# Reading a minibinder's interface with a SUF system NifU family protein

The surface that the binder covered ran along the target's N-terminal helix and onto neighbouring helices, with hydrophobic side chains bordered by acidic ones. The target was a SUF system NifU family Fe-S cluster assembly protein from Alkaliphilus, possibly just one domain of it.

Target sequence: MDLNQLYSQVILEHYENSTHRREMEGDHICERGYSPLCGDDITLQVKFNKNIIEDVAFKGKGCAISQASTSMLIDLIKGKNVEEVLKLIDEFLKMIKKEDGDYEILEDAQILQGVSDFPARIKCAVLAWHTLKNIIVKQYEMSK

The starting minibinder, 78 residues long: RKLSVKSLVKIFMRRIARARRRKFSEKSLRRLSRYARAIDEVRRRNRDEMDPREKELMAELARAARQALAELKAALAQ

In silico complex, binder last:
Amino acid sequence: MDLNQLYSQVILEHYENSTHRREMEGDHICERGYSPLCGDDITLQVKFNKNIIEDVAFKGKGCAISQASTSMLIDLIKGKNVEEVLKLIDEFLKMIKKEDGDYEILEDAQILQGVSDFPARIKCAVLAWHTLKNIIVKQYEMSK
Amino acid sequence: RKLSVKSLVKIFMRRIARARRRKFSEKSLRRLSRYARAIDEVRRRNRDEMDPREKELMAELARAARQALAELKAALAQ
């Protein structure tokens, strides 16, 4: 059974029409995610309120997969606490590695399951997830 | 491992519902038109590979997409 046309519509919507592609105003934390292999260059802009990720936006250049993945990530994690967000990031990375997990909690990002069959696209799909994890780790682990 | 028809229908139902709540626009019209067309093509191509439950879920999705599209067209005509 071939459902790729439906997968493509969700990816296309996130790529073309993400409300998260914008310049964030006010104080926030920026981190650049760059992949020399595919040339993706995504900057995440994150506003924290205590242990809550209050707002996230992205800017930069990237293929449809990296930009759609970034948009799916932000939809999934915005407004959640950092502990929950780290669990979701770990679940997504498990999915991409074809490891057992509860992928239903990943909402739209489940669409990216098929990327694990295309090694060149894996880097595109995970770029923003690693970038956000780095931001969180730096923000909440450096005080130990 | 492949995403199930049930999970995919849930994703699309959620996205159709979001499109209905947003302001009426040509962008939303194009989005719903693409969804409806893609849903109908997938139903056609996989007709013989779907079990009765999957066919029912896809038919419900097709009806939801067409209804949302008709409502948006009517609203934009005013």

Every structure here, and every verdict on whether binding rose, fell or held, came from computation rather than measurement. Each mutant was built on the best design so far, the reference, and compared with it. Mutations always refer to the binder.

## F12I+K27L+A38S+I39P

With F12I+K27L+A38S+I39P in place, predicted binding fell sharply. Binder F12 had rested on target L6, Q9 and V10, but the mutant could not be placed reliably, so its contacts were unknown. Proline may have disrupted the binder's second helix, though no mutation was isolated.

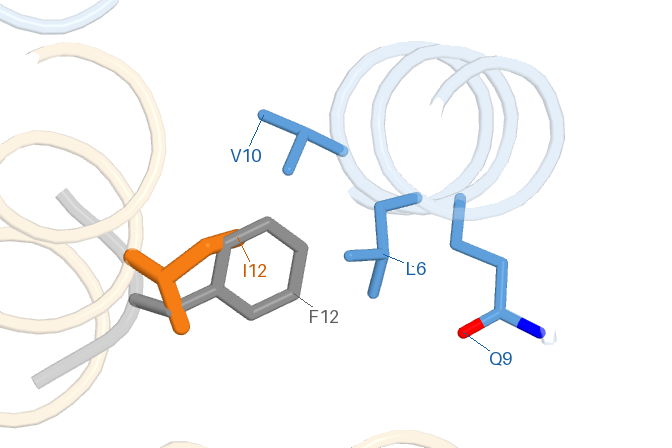
F12I near target L6, Q9 and V10, with the old side chain gray, the new one orange and target residues blue. Each close-up shows one of several predicted models, with close polar atoms joined by dashes; a bond that most other predictions lack is treated as absent in the text.

## S7P+R34T+R45Y+N46S

Our model estimated that S7P+R34T+R45Y+N46S diminished binding. Proline gave up the hydrogen bond to target E104, threonine the salt bridges to target E13 and E16, and serine the hydrogen bond to the target's D2 backbone. Any of these polar losses could have contributed.

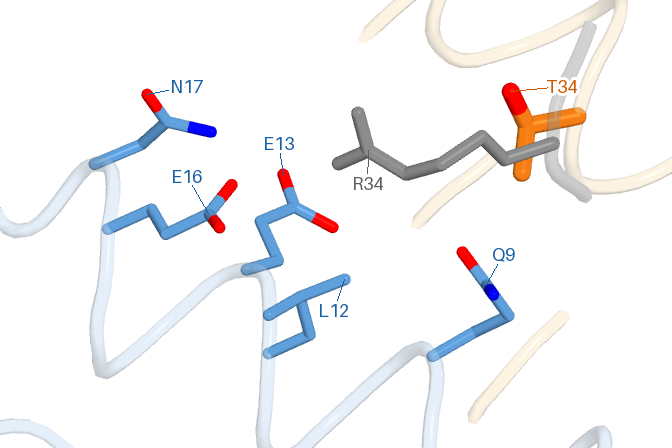
R34T beside target Q9, E13 and E16.

## L3V

Set against the reference, L3V was predicted to be equivalent. In the binder's opening loop, leucine had lain against target Y7, Q110 and I111. Valine kept Y7 and Q110, apparently enough to compensate for its shorter reach.

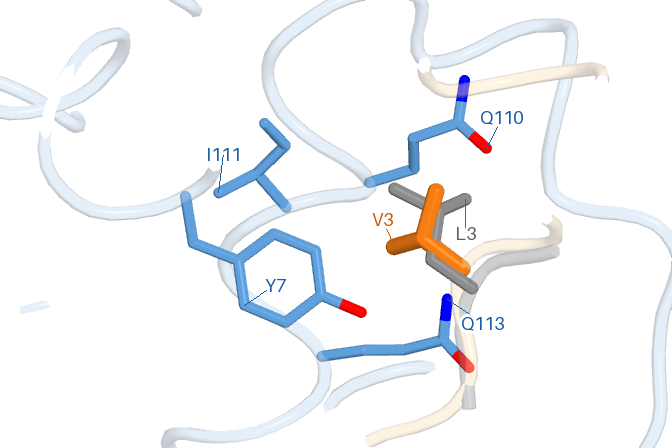
L3V with target Y7, Q110 and I111.

## R1S

The computed outcome of R1S was no real change in binding. Arginine and serine alike only grazed target Q113, suggesting that the charge at the binder's tip did little.

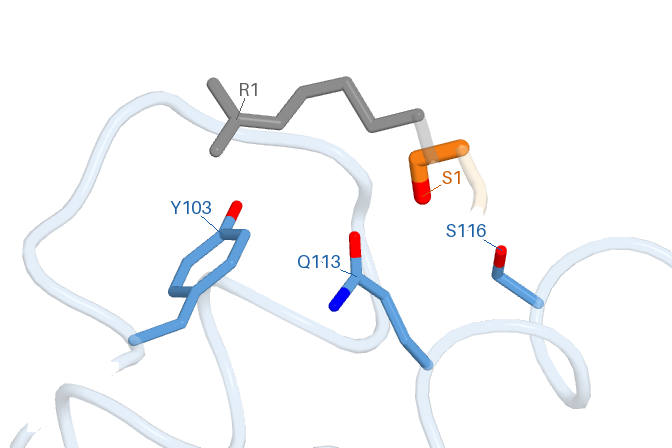
R1S near target Y103, Q113 and S116.

## L8Y+K10R+K27I+N46H

L8Y+K10R+K27I+N46H probably impaired binding severely, by the model's estimate. Binder L8 had nestled against target L3, L6 and Y7, and binder K10 had paired with target E104. No trustworthy complex emerged, so contacts could not explain the loss.

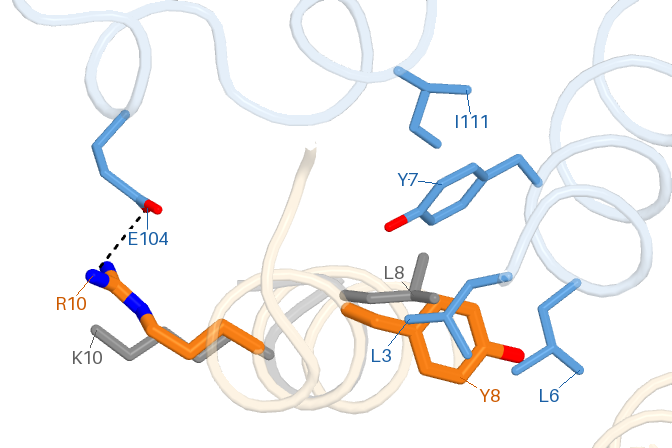
L8Y and K10R with target L3, L6, Y7 and E104.

## R14H+Y35M+A38L+I39V

Under R14H+Y35M+A38L+I39V, predicted affinity went down. Histidine lost arginine's salt bridge to target D108, and methionine lost tyrosine's contact with target Q9. Leucine at binder position 38 newly reached target L6, but that extra packing evidently did not offset the other changes.

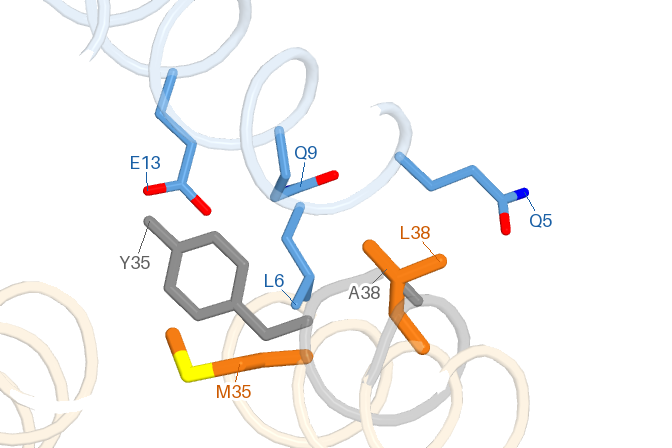
A38L and Y35M with target Q5, L6, Q9 and E13.

## L3A

With L3A in place, modelled binding fell. Alanine made a backbone hydrogen bond to target Y7 but no longer packed against Y7, Q110 or I111. Since valine had been tolerated, this position seemed to need more hydrophobic bulk than a methyl group.

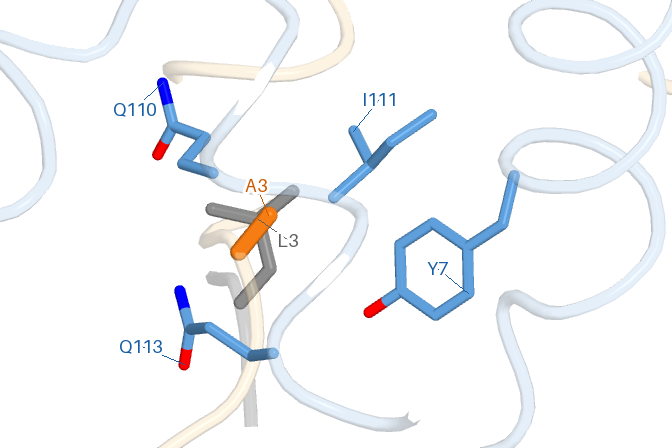
L3A with target Y7, Q110 and I111.

## V5I

Our model estimated that V5I left binding unchanged. Isoleucine, in the binder's first helix, kept valine's contact with target M1 and added target L3. The extra contact brought no evident benefit.

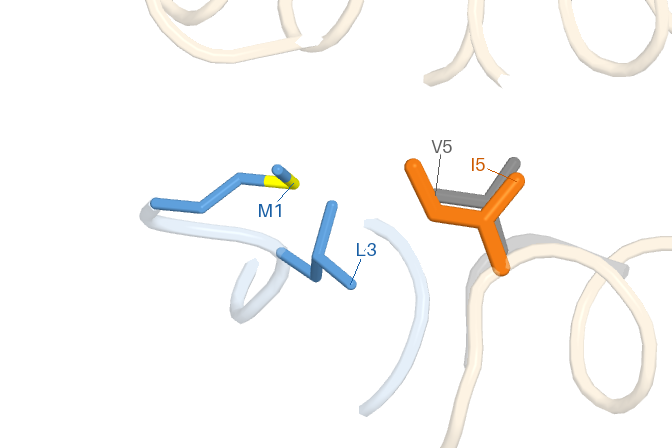
V5I against target M1 and L3.

## K2R+K10M+Y35R+E41T

K2R+K10M+Y35R+E41T was predicted to be far worse than the reference. Methionine lost the salt bridge to target E104, and threonine drew back from target Q5. Arginine at binder position 35 traded packing on target Q9 for a salt bridge to E13, so a new charge pair was no guarantee of improvement.

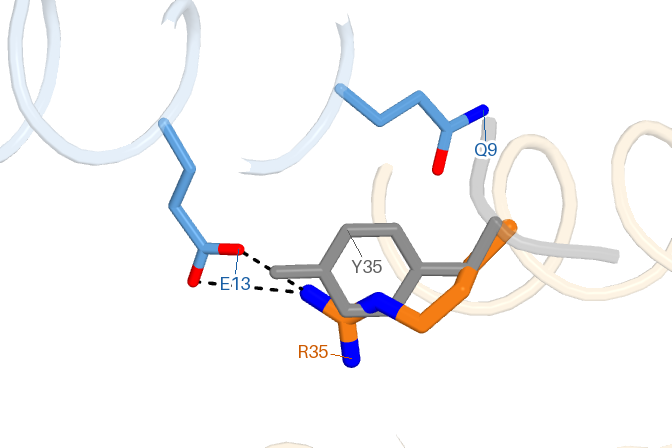
Y35R beside target Q9 and E13.

## R34Y

The predicted outcome of R34Y was a loss of binding. From the binder's second helix, arginine had hydrogen-bonded to target Q9 and paired with E13 and E16, whereas tyrosine merely brushed Q9. This acidic stretch seemed to prefer a long, positive side chain.

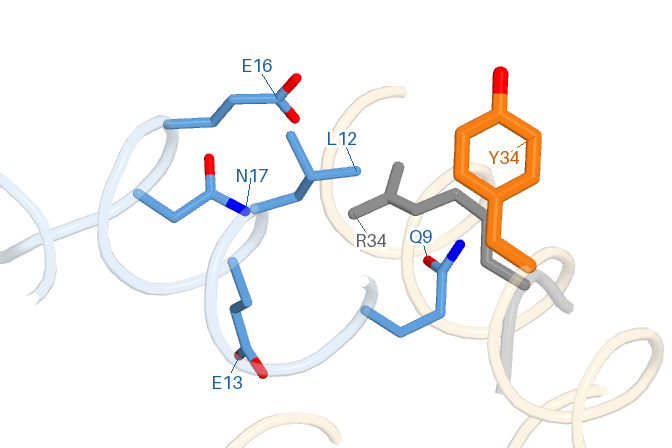
R34Y facing target Q9, E13 and E16.

## L8Y

L8Y probably improved binding, according to the model, and this mutant became the reference. Tyrosine kept leucine's contacts with target L3, L6 and Y7 and extended to I111. The larger ring plausibly filled the space between the target's helices better. Its earlier poor showing therefore seemed to depend on the accompanying mutations.

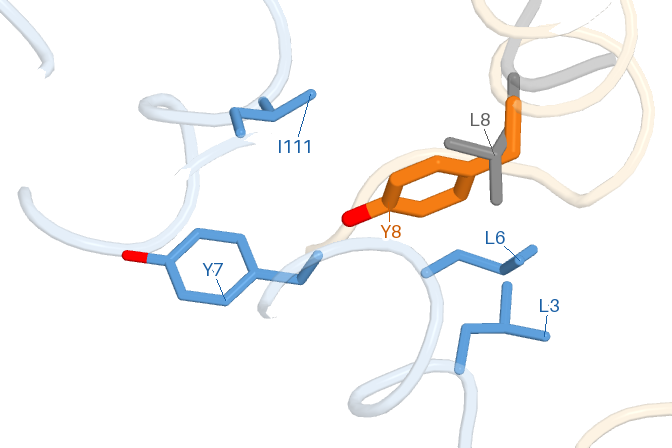
L8Y among target L3, L6, Y7 and I111.

## R1S on the L8Y background

Under R1S, computed affinity held steady. Like arginine, serine only skimmed target Q113, G114 and D117, again suggesting a peripheral position.

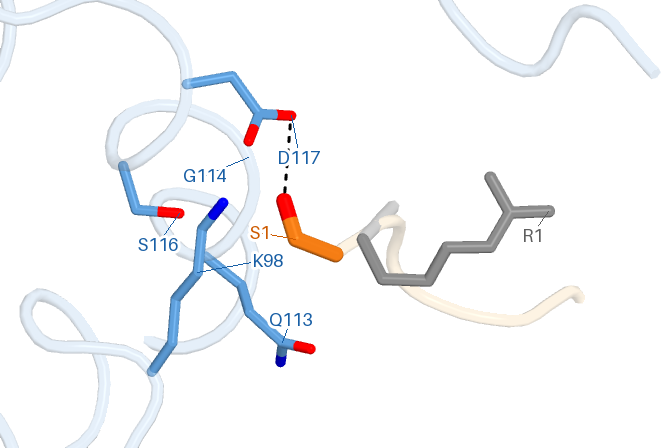
R1S near target Q113, G114, S116 and D117.

## F12M

With F12M in place, predicted binding dropped steeply. Phenylalanine, in the binder's first helix, had pressed against target L6, Q9 and V10, while methionine made only glancing contact with L6 and V10. Being hydrophobic was apparently not enough without close packing.

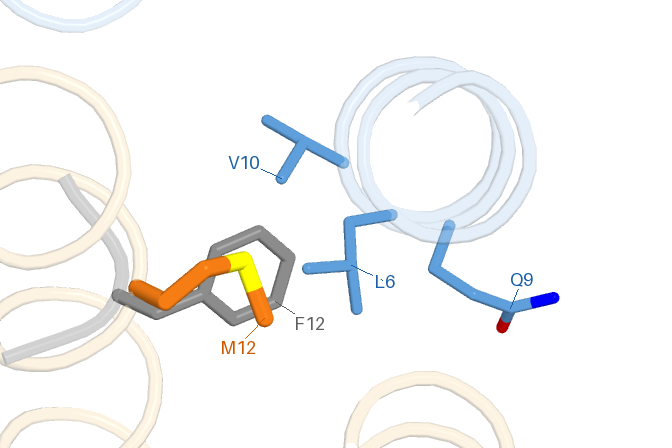
F12M over target L6, Q9 and V10.

## R31H

Our model estimated that R31H greatly diminished binding. Histidine touched target E13, E16 and N17 and hydrogen-bonded to E16, but arginine's salt bridge to E13 was gone. A mostly neutral ring was probably a poor substitute for charge here. Binder Y8 also slipped off target I111.

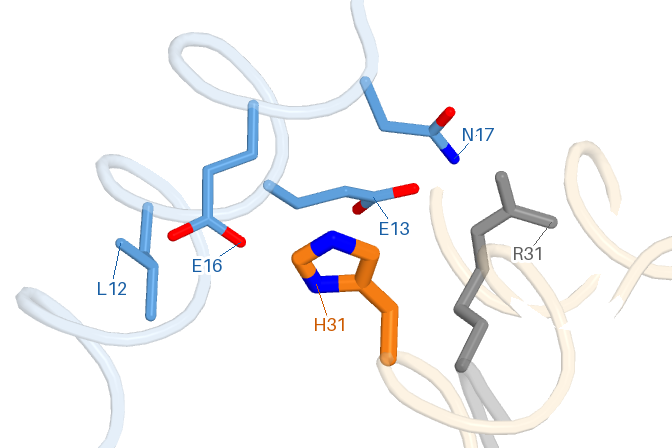
R31H beside target E13, E16 and N17.

## R1S+L3V+A19I+Y35F

R1S+L3V+A19I+Y35F was predicted to outperform the reference and replaced it, carrying L8Y along. Valine lay against target I111 and Q113, where leucine had met Q110 and I111. Phenylalanine settled onto target E13, which tyrosine had only grazed, and isoleucine brushed E13 too. Binder S7 gained hydrogen bonds to target E104 and Q110, while binder R34 lost its polar links to target Q9 and E13.

R1S and L3V had each been neutral alone, which hinted at A19I or Y35F, but no mutant isolated either.

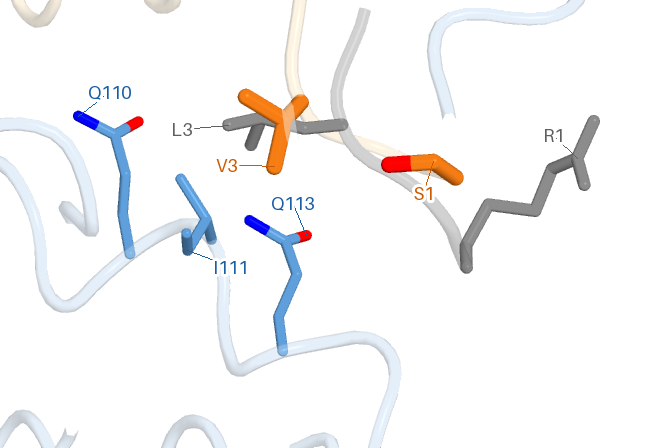
L3V and R1S with target Q110, I111 and Q113.

## R15M

The modelled outcome of R15M was a loss of binding. Arginine, in the binder's first helix, had formed salt bridges with target D75 and D108. Methionine instead lay along target Q9, V10 and E13, packing that apparently could not replace the charge pairing.

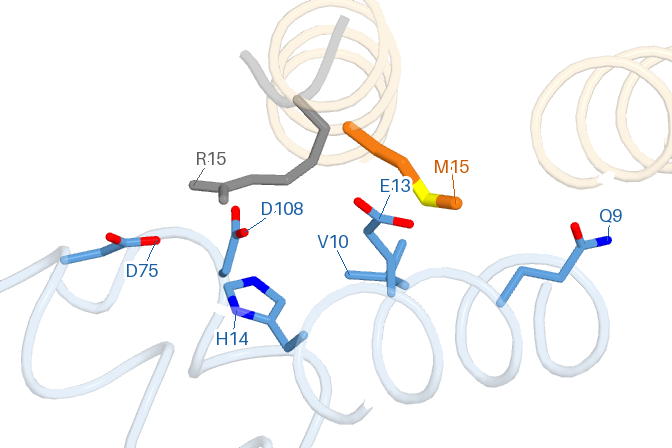
R15M with target V10, E13, D75 and D108.

## F12I+R22Q+A38I+N46Q

F12I+R22Q+A38I+N46Q probably made no difference to binding, by our computation. Isoleucine at binder position 12 held target L6 and V10 but lost Q9, and the one at 38 covered target Q5 and Q9. Glutamine at 22 loosened contact with target T19, while glutamine at 46 kept the hydrogen bond to the target's D2 backbone. Position 12 could thus do without a ring, at least in this company.

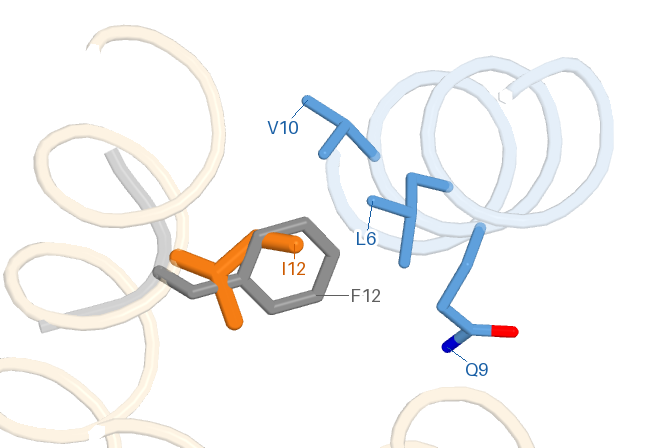
F12I over target L6, Q9 and V10.

## R15L

Under R15L, predicted affinity went down sharply. Like methionine, leucine rested on target Q9, V10 and E13 and abandoned the salt bridges to D75 and D108. Both results pointed to a need for positive charge, though the contacts did not explain why leucine fared worse.

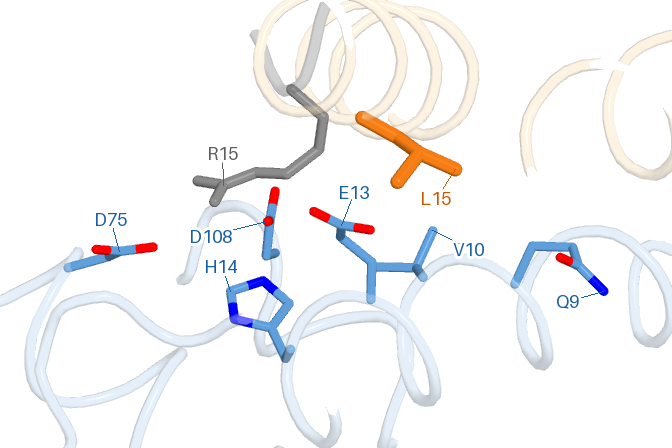
R15L with target V10, E13, D75 and D108.

## The resulting design

The best design overall carried R1S+L3V+L8Y+A19I+Y35F. It was predicted to bind far better than the starting design, with a confidently modelled interface.

Its sequence: SKVSVKSYVKIFMRRIARIRRRKFSEKSLRRLSRFARAIDEVRRRNRDEMDPREKELMAELARAARQALAELKAALAQ

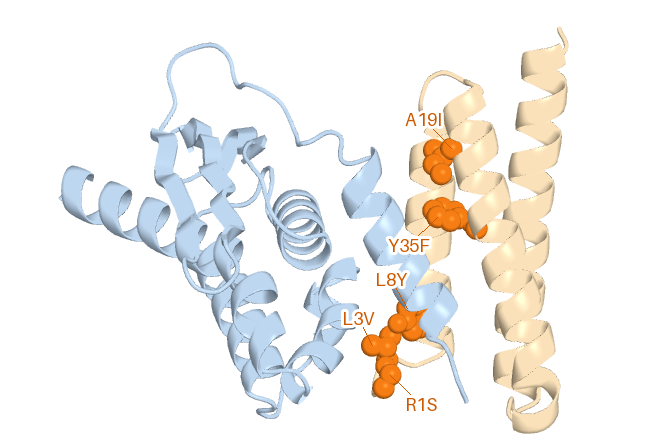
The whole final complex, with the target pale blue, the binder pale orange and side chains that differ from the start as orange spheres.

## What this target wants from a binder

The predictions favored a closely packed hydrophobic center. Tyrosine at binder position 8, spanning target L3, L6, Y7 and I111, was the only mutation to improve predicted binding on its own. Position 12 needed firm contact with target L6 and V10, which phenylalanine supplied, as did isoleucine in one combination. Position 3 accepted leucine or valine.

Around that center, the predictions favored positive charge facing the target's acids: binder R15 toward target D75 and D108, binder R31 toward target E13, and binder R34 toward target E16. The salt bridges from binder K10 to target E104 and binder R14 to target D108 also looked worth keeping, although they were removed only alongside other mutations. Binder I19 and F35 belonged to a favorable combination, and positions 1 and 5 tolerated the substitutions tried.

The changes to avoid, by these predictions, were alanine at binder position 3, methionine at 12, and uncharged replacements for the arginines at 15, 31 and 34, even when they made new contacts. Helical prolines appeared only in poorer combinations and remained suspect.